# Antibody Fv variants against a Serratia RelE/ParE family toxin

Target, a type II toxin-antitoxin system RelE/ParE family toxin from Serratia: MTDIYLTKTFQAFAARERISDATVIKAAREIRHENYEANLGGCVYKKRVARHGGGKRGGYRLLIAFREENRLFFMRGFAKSERENLSRDELAALKCLAALYLDFSPYRLYQLVNNKELKRLCDEQNSV

Starting antibody Fv: VH: QITLKESGPTLVKPTQTLTLTCTVSGFSLTSYEIHWIRQPPGKALEWLGVIFPGGATTYNAAFMSRLTITKDNSKNQVVLTMNNMDPVDTATYYCARLNDLYDVDDYWGQGTLVTVSS VL: DIQMTQSPSSLSASVGDRVTITCKASQDIRKHLAWYQQKPGKAPKLLIYDASSRYTGVPDRFSGSGYGTDFTFTISSLQPEDIATYFCQQLYTLPLTFGQGTKLEIK

Computed backbone of the complex, before any changes:
């Protein structure tokens, strides 16, 4: 039901930090239920995710583009230990990119997945 | 010079398999997706399917049980195979290149008429 | 599937006339619509993409407009070489779908 897209940048981050697809799907569900750390404007949200292996207040911040549609874009992430927030210029650029992704047609998204510019995860709502 | 040209039989008997080849020039199949589209006489164009640069395919659900699209990047060829032809499949068949900058079919082959009859 | 309804199915006009063809989508396709020209025995040629943008080399007498479901293609001053069939295509979602075409003739 919900289409989840991972940018190449986010995929590289997730691979490096060993963030599972299950963690991404859980974060996507939480965003849809308005459970996020901050609304950064421009349909961009900051979501806190705990580190696997249990750092205390350490963890990751995921930057997610979402509008009222059944699609979310994981744009990038960072560890809190590396930085507190994006710079003003970084956030402005991210909002521009988020607007592009959110306005793409389903066909354009399908092309980007087949080109491996995006990775698609499908949240099948079959949890028992 | 960007060109696409469809080739293959112009007459096919019912139940036979149609094989059409799209030969391209002036661009690489590793960079552009190729669409197959047909037009039955006097009717609207019908999209059949696409093969992407990486080789993945997607077919129109109406035809997917009998349709296969393959390619050979080194030969600049895209091949359409359609099984179990029927007289209603009589149409002009086109291949077309999609321009990924604009998401439109910017170059089409001239088309080949395939007639399905006994 | 998104149905594209094109009107008129045929049209007769004089050289110099303004010609208008419409295309209606069965659901919102935003700007993702193209217009093509096909002359008898020839390959289709792209004229307009993204509803209103002229493709490279297309004369400025050809234009398009619209957003959402209702789209218009216009030839501002018809020329003899414009005898063709014109059709729209939506590129919003798969399967890609086409209007049935408008055959344009010169009186």
């Amino acid at each position: 039901m919900t289409d989840i897209y991972l940018t190449k940048t986010f995929q590289a981050f997730a691979a490096r930090e060993r963030i599972s697809d299950a963690t991404v799907i859980k974060a996507a569900r939480e965003i849809r239920h308005e459970n996020y750390e901050a609304n950064l404007g421009g349909c961009v949200y900051k979501k806190r995710v705990a580190r696997h292996g249990g750092g205390k207040r350490g963890g990751y911040r995921l930057l997610i583009a979402f509008r009222e549609e059944n699609r979310l874009f994981f744009m990038r992430g960072f560890a809190k230990s590396e930085r507190e927030n994006l710079s003003r210029d970084e956030l402005a650029a991210l909002k521009c990119l988020a607007a592009l992704y959110l306005d793409f047609s389903p066909y354009r998204l399908y092309q980007l997945v087949n080109n491996k510019e995006l990775k698609r995860l499908c949240d099948e709502q079959n949890s028992v | 010079q960007i060109t696409l040209k469809e080739s293959g039989p112009t007459l096919v008997k019912p139940t036979q398999t149609l094989t059409l080849t799209c030969t391209v020039s002036g661009f690489s199949l590793t960079s552009y997706e190729i669409h197959w589209i047909r037009q039955p006489p006097g009717k609207a164009l019908e999209w059949l399917g696409v093969i992407f640069p990486g080789g993945a395919t997607t077919y129109n659900a109406a035809f997917m049980s009998r349709l296969t699209i393959t390619k050979d990047n080194s030969k600049n060829q895209v091949v359409l195979t359609m099984n179990n032809m029927d007289p209603v499949d009589t149409a002009t068949y086109y291949c077309a290149r999609l321009n990924d900058l604009y998401d439109v079919d910017d170059y089409w082959g001239q088309g080949t008429l395939v007639t399905v009859s006994s | 599937d998104i149905q594209m309804t094109q009107s008129p199915s045929s049209l007769s006009a004089s050289v110099g006339d303004r010609v208008t063809i419409t295309c209606k989508a069965s659901q919102d396709i935003r700007k993702h619509l193209a217009w093509y020209q096909q002359k008898p025995g020839k390959a289709p040629k792209l004229l307009i993409y993204d509803a209103s943008s002229r493709y490279t080399g297309v004369p400025d007498r050809f234009s398009g407009s619209g957003y959402g479901t209702d789209f218009t293609f216009t030839i501002s001053s018809l020329q003899p070489e414009d005898i063709a069939t014109y059709f729209c295509q939506q590129l919003y979602t798969l399967p890609l779908t086409f209007g049935q075409g408008t055959k344009l003739e010169i009186k």

The site runs from target Asp103 to Lys116 and is mostly helical. It presents two tyrosines, Tyr107 and Tyr110, among polar residues including Arg108, Gln111, Asn114 and Asn115.

All structures and binding outcomes here are computed predictions, not measurements. Numbering is sequential along each chain. Each variant is compared with the parent sequence, meaning the best design so far.

## Variant 1

Problem: Say what isoleucine in place of heavy-chain Phe52 does to the interaction.

Solution: It loosens the predicted interaction. In CDR-H2, Phe52 rests against target Tyr110, Gln111 and Asn114, whereas the variant cannot be placed reliably. Isoleucine branches close to the backbone, which may fit this surface poorly. The parent sequence stays.

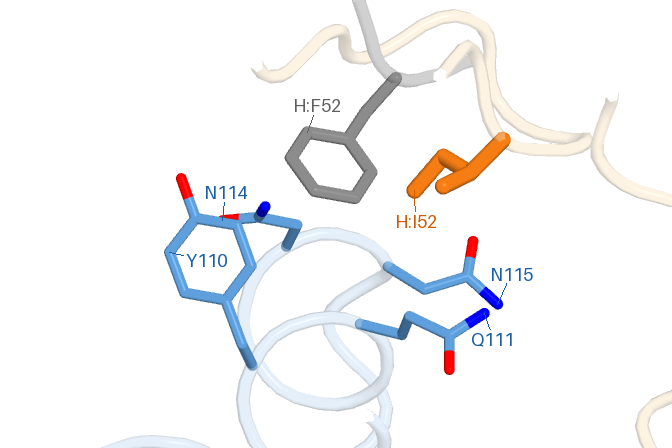
Isoleucine (orange, new) in place of heavy-chain Phe52 (gray, old), with target Tyr110, Gln111 and Asn114 (blue). Throughout, dashed lines are the polar contacts of just the one model drawn; a bond that most other predictions lack is treated as absent in the text.

## Variant 2

Problem: Does the antibody bind better with glutamate in place of heavy-chain Leu98, tyrosine in place of heavy-chain Asp100 and isoleucine in place of light-chain Arg30?

Solution: No, predicted binding is worse. In CDR-H3, Leu98 touches target Tyr107 and the Asp100 backbone hydrogen-bonds to target Arg108, while Arg30 in CDR-L1 bonds to the target backbone. The variant's pose is uncertain, and no single mutation can be blamed. None is kept.

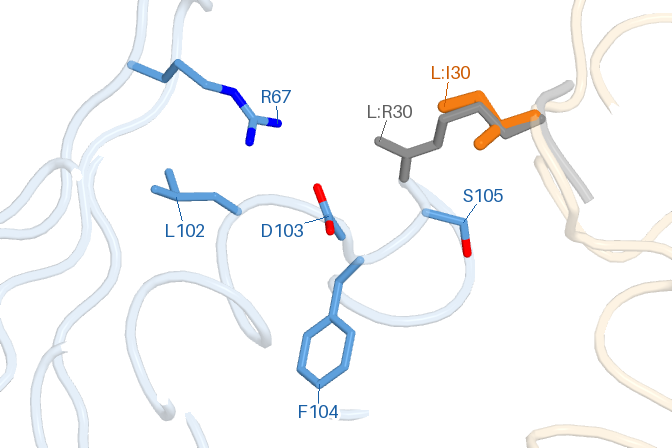
Isoleucine in place of light-chain Arg30, with target Arg67, Asp103 and Phe104.

## Variant 3

Problem: Label leucine in place of light-chain Arg30 as gain, loss or neutral for binding.

Solution: A predicted loss. Although close to the like charges of target Arg67 and Arg71, Arg30 hydrogen-bonds to the backbone of target Asp103 and Phe104. Leucine's side chain cannot make those bonds, which may be why no dependable pose emerges. Arginine stays.

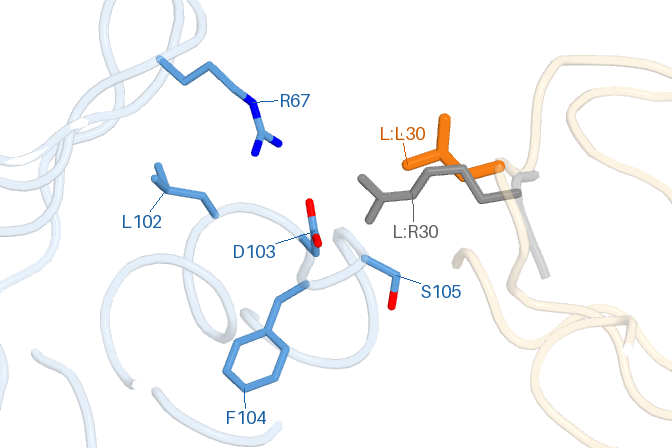
Leucine in place of light-chain Arg30, with target Arg67, Asp103 and Phe104.

## Variant 4

Problem: Classify binding with leucine in place of heavy-chain Gly54 as increased, decreased or unchanged.

Solution: Greatly increased, by prediction. Glycine at this CDR-H2 position makes no consistent contact. Leucine reaches target Asn115 and Lys116, and heavy-chain Ala56 now meets target Asn114. The added side chain probably covers unused surface at the helix end. This variant becomes the parent sequence.

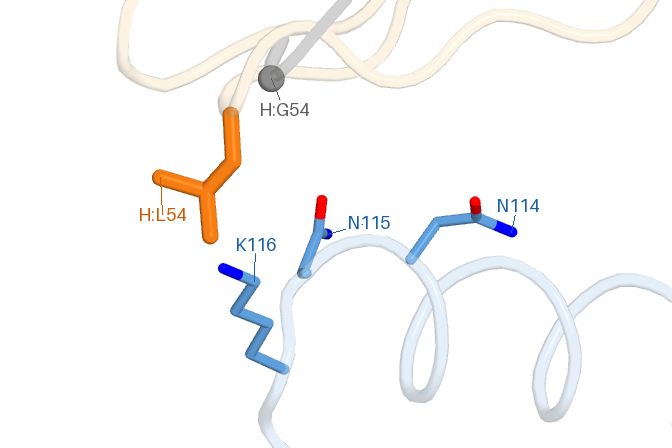
Leucine in place of heavy-chain Gly54, with target Asn114, Asn115 and Lys116.

## Variant 5

Problem: Suppose the heavy chain takes glutamate in place of Leu54, arginine in place of Ala56 and arginine in place of Tyr102. Is that an upgrade?

Solution: No, a large predicted downgrade. Glu54 gives up leucine's packing and only grazes target Asn114, to which Arg56 hydrogen-bonds. In CDR-H3, position 102 leaves target Arg108, while heavy-chain Thr58 loses its packing against target Tyr110. Lost packing plausibly outweighs the new contacts, though the mutations cannot be separated. All are dropped.

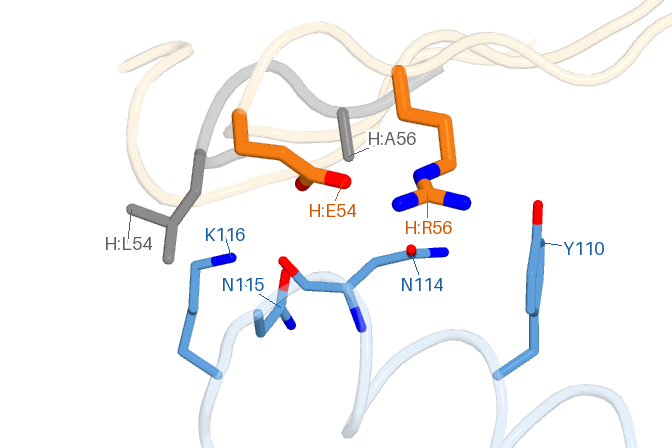
Glutamate and arginine in place of heavy-chain Leu54 and Ala56, with target Asn114, Asn115 and Lys116.

## Variant 6

Problem: If the heavy chain has glutamate in place of Leu54, valine in place of Ala56 and serine in place of Thr58, does binding go down?

Solution: Yes, predicted binding drops sharply. These CDR-H2 positions normally cover target Tyr110 and Asn114 through Lys116, but the variant has no trustworthy pose. Glu54, shared with the previous variant, is a suspect but is never tested alone. The parent sequence stands.

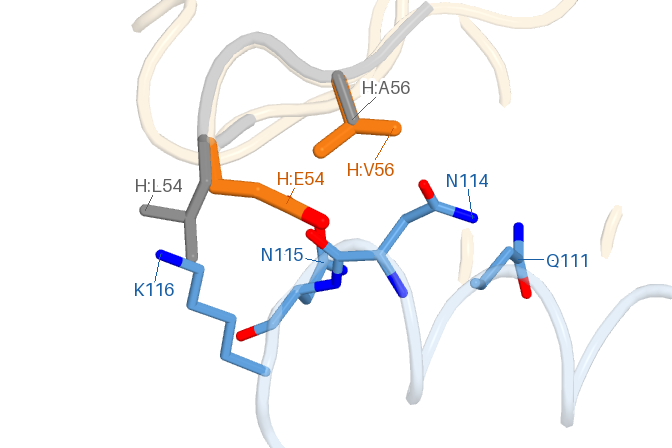
Glutamate and valine in place of heavy-chain Leu54 and Ala56, overlaid on the parent's pose, with target Asn114, Asn115 and Lys116.

## Variant 7

Problem: What does lysine in place of light-chain Tyr92 do to the interaction?

Solution: It greatly loosens the modelled interaction. In CDR-L3, Tyr92 lies against target Ser105 and Pro106 and bonds backbone to backbone with target Tyr107. With lysine, the complex is unresolved. A positive charge may be unwelcome beside the start of this helix. Lysine is not kept.

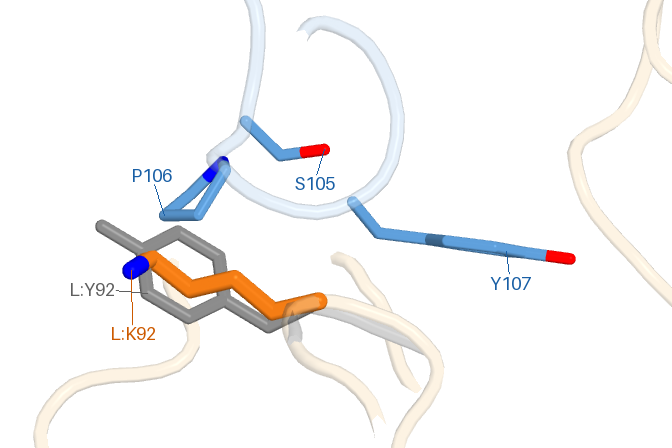
Lysine in place of light-chain Tyr92, overlaid on the parent's pose, with target Ser105, Pro106 and Tyr107.

## Variant 8

Problem: Does the antibody bind better with leucine in place of heavy-chain Phe52?

Solution: No, predicted binding is about the same. Leucine loses target Gln111 but still meets Tyr110 and Asn114, so a ring seems dispensable. The contrast with isoleucine suggests that shape matters, although the parent sequences differ. Phenylalanine stays.

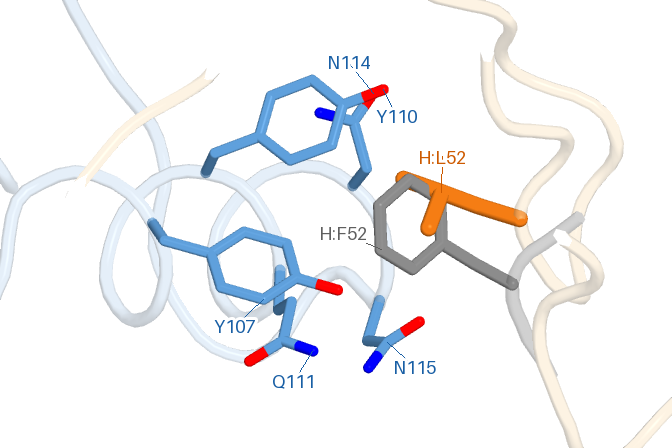
Leucine in place of heavy-chain Phe52, with target Tyr110, Gln111 and Asn114.

## Variant 9

Problem: Is serine in place of light-chain Thr93 a gain, a loss or neutral?

Solution: Neutral, as computed. Either CDR-L3 residue merely brushes target Pro106 and Tyr107, so threonine's extra methyl group probably contributes little. The parent sequence is unchanged.

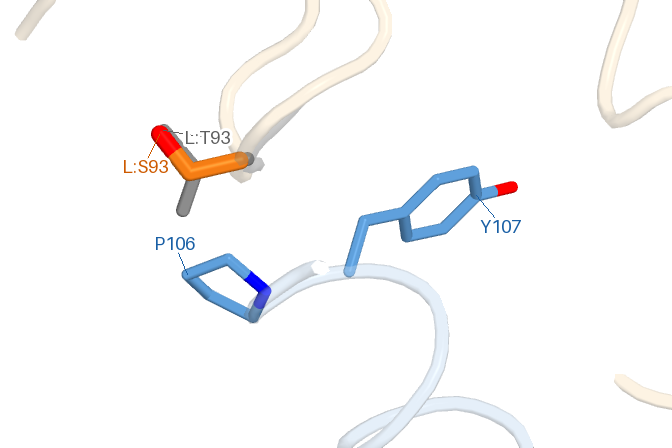
Serine in place of light-chain Thr93, with target Pro106 and Tyr107.

## Variant 10

Problem: Is binding increased, decreased or unchanged with leucine in place of heavy-chain Asp103?

Solution: Predicted binding is increased. This CDR-H3 aspartate pairs with target Arg108 in the starting design but has no stable partner in the parent sequence. Leucine settles against target Tyr107, as does heavy-chain Leu98, and heavy-chain Asp100 gains hydrogen bonds to target Arg108 and Gln111. Replacing an idle charge may seat the loop better. The mutation is carried forward.

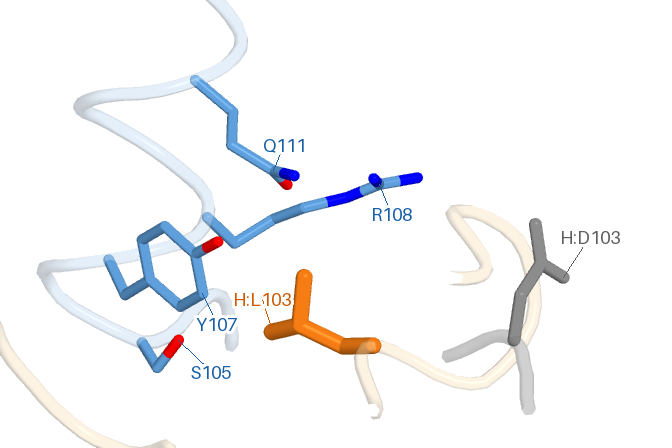
Leucine in place of heavy-chain Asp103, with the parent overlaid on the new pose beside target Tyr107, Arg108 and Gln111.

## Variant 11

Problem: Suppose we put asparagine in place of heavy-chain Asp100, alanine in place of light-chain Tyr92 and phenylalanine in place of light-chain Leu96. Is that an upgrade?

Solution: Yes, a predicted upgrade. Asn100 keeps its backbone bond to target Arg108 but loses the salt bridge there and the bond to target Gln111. Ala92 likewise loses packing but keeps its backbone bond. Phe96, in CDR-L3, contacts target Tyr107, against which heavy-chain Glu33 and Phe52 now pack instead of Leu98 and Leu103. That tyrosine may be better enclosed, but this comparison credits no single mutation. All three enter the parent sequence.

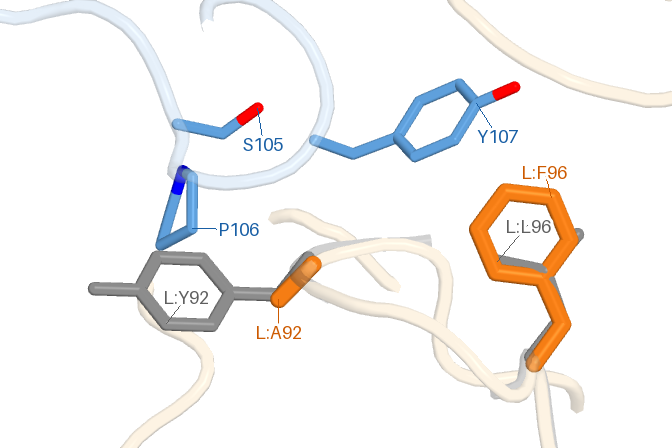
Alanine and phenylalanine in place of light-chain Tyr92 and Leu96, with target Ser105, Pro106 and Tyr107.

## Variant 12

Problem: With alanine in place of heavy-chain Glu33, does binding go down?

Solution: Yes, it is predicted to fall steeply. In CDR-H1, Glu33 hydrogen-bonds to target Tyr107 and Gln111. Alanine loses both bonds and contacts target Tyr110 in a different pose, suggesting that the carboxylate helps set the antibody's orientation. Glutamate stays.

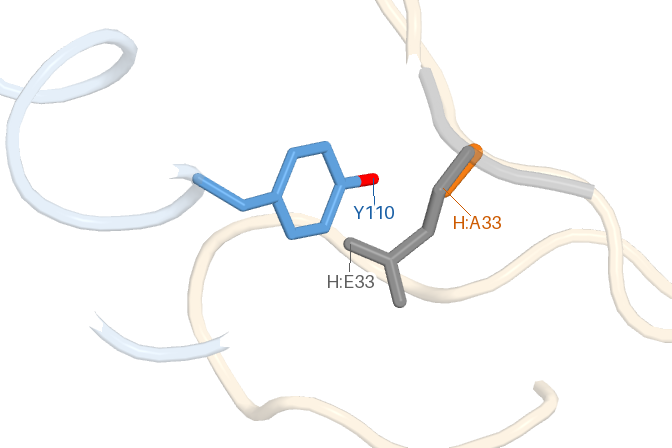
Alanine in place of heavy-chain Glu33, with the parent overlaid on the new pose beside target Tyr110.

## Variant 13

Problem: Say what leucine in place of light-chain Phe96 does to the interaction.

Solution: It loosens the computed interaction. Leucine still touches target Tyr107, but heavy-chain Glu33 and Phe52 stop packing there, and heavy-chain Asn100 loses its bond to target Arg108. This reversal isolates a benefit of Phe96, whose larger ring may hold the tyrosine against the heavy chain. Phenylalanine is retained.

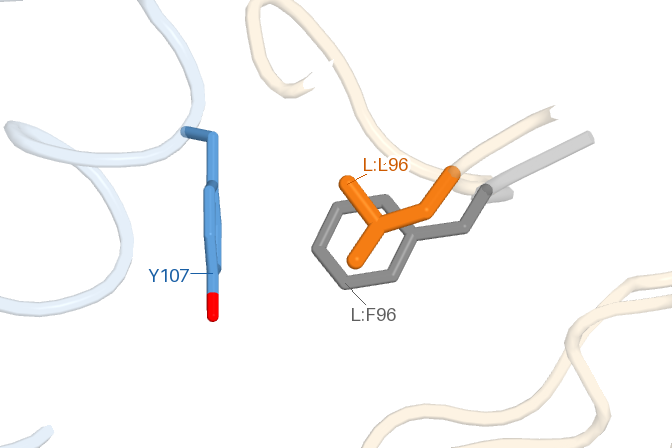
Leucine in place of light-chain Phe96, with target Tyr107.

## Variant 14

Problem: Is binding better with lysine in place of heavy-chain Phe52, asparagine in place of light-chain His32 and alanine in place of light-chain Phe96?

Solution: No, it is expected to be far worse. Both phenylalanines contact target Tyr107, and His32 in CDR-L1 touches target Ser105. Removing three rings probably strips away too much packing, but the variant yields no reliable structure to check. None is kept.

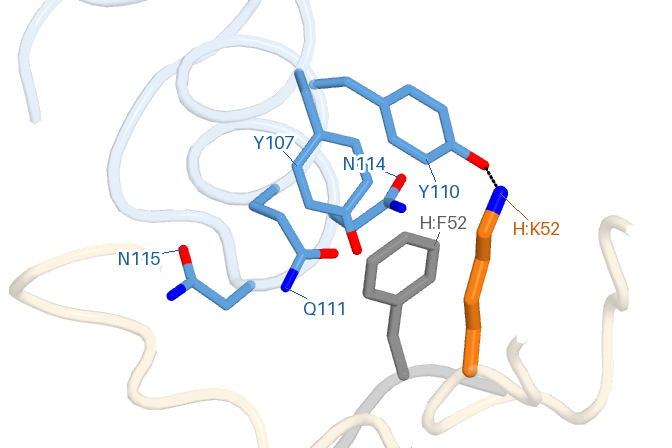
Lysine in place of heavy-chain Phe52, with target Tyr107, Tyr110, Gln111 and Asn114.

## Variant 15

Problem: Label histidine in place of heavy-chain Asn100 as gain, loss or neutral.

Solution: A loss in modelled binding. The backbone bond to target Arg108 survives, while heavy-chain Leu98 replaces Glu33 in packing against target Tyr107. These small shifts do not clearly explain the result. Asparagine stays.

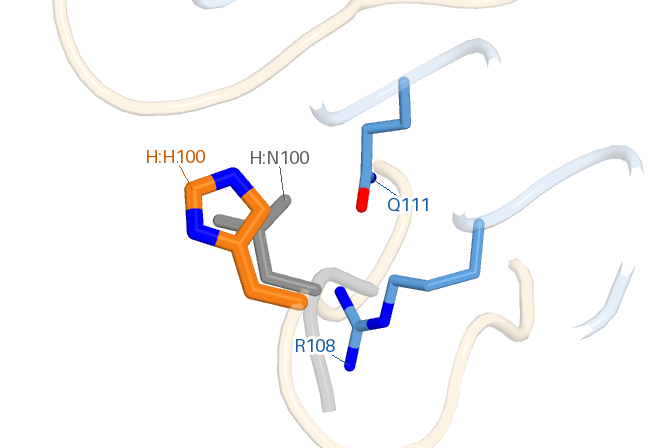
Histidine in place of heavy-chain Asn100, with target Arg108 and Gln111.

## Variant 16

Problem: Classify binding with alanine in place of heavy-chain Pro53 as increased, decreased or unchanged.

Solution: Decreased, in the prediction. Proline sits against target Asn115, which alanine hardly reaches. Heavy-chain Leu101 also loses its backbone bond to target Arg108, and light-chain Arg30 its salt bridge to target Asp103. Proline's rigidity may help shape CDR-H2, and it is retained.

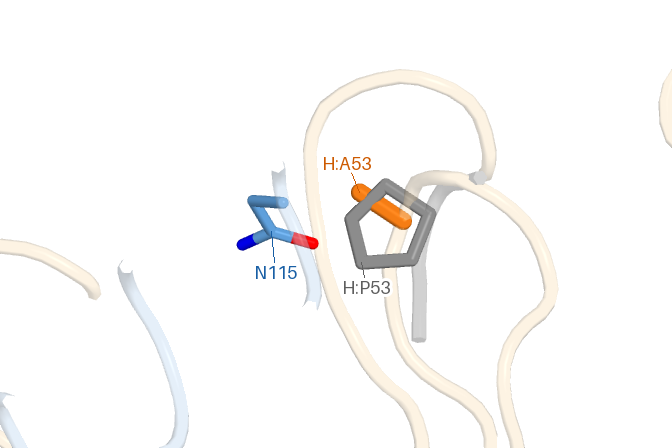
Alanine in place of heavy-chain Pro53, with target Asn115.

## What this target wants from a binder

The best design is variant 11, predicted to bind far better than the start: VH: QITLKESGPTLVKPTQTLTLTCTVSGFSLTSYEIHWIRQPPGKALEWLGVIFPLGATTYNAAFMSRLTITKDNSKNQVVLTMNNMDPVDTATYYCARLNNLYLVDDYWGQGTLVTVSS VL: DIQMTQSPSSLSASVGDRVTITCKASQDIRKHLAWYQQKPGKAPKLLIYDASSRYTGVPDRFSGSGYGTDFTFTISSLQPEDIATYFCQQLATLPFTFGQGTKLEIK

Its mutations are heavy-chain Leu54, Asn100 and Leu103, and light-chain Ala92 and Phe96.

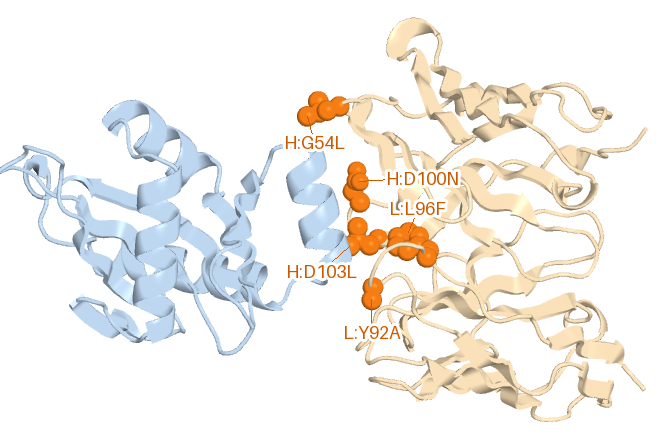
The final complex, with the target pale blue, the antibody pale orange and the mutated side chains as orange spheres.

The predictions favor surrounding target Tyr107 with hydrogen-bond partners (heavy-chain Glu33 and His35) and nonpolar side chains (heavy-chain Phe52, light-chain Leu94 and Phe96). Toward target Asn115 and Lys116, they favor proline and leucine at heavy-chain 53 and 54. Near target Arg108, they prefer leucine to aspartate at heavy-chain 103, and near target Asp103, arginine to leucine at light-chain 30.

Heavy-chain 100 and light-chain 92 bond through their backbones, yet their side chains still matter: asparagine and alanine are accommodated, while histidine and lysine, respectively, are disfavored. The predictions also argue against isoleucine at heavy-chain 52, removing the heavy-chain Glu33 carboxylate and, less certainly, glutamate at heavy-chain 54.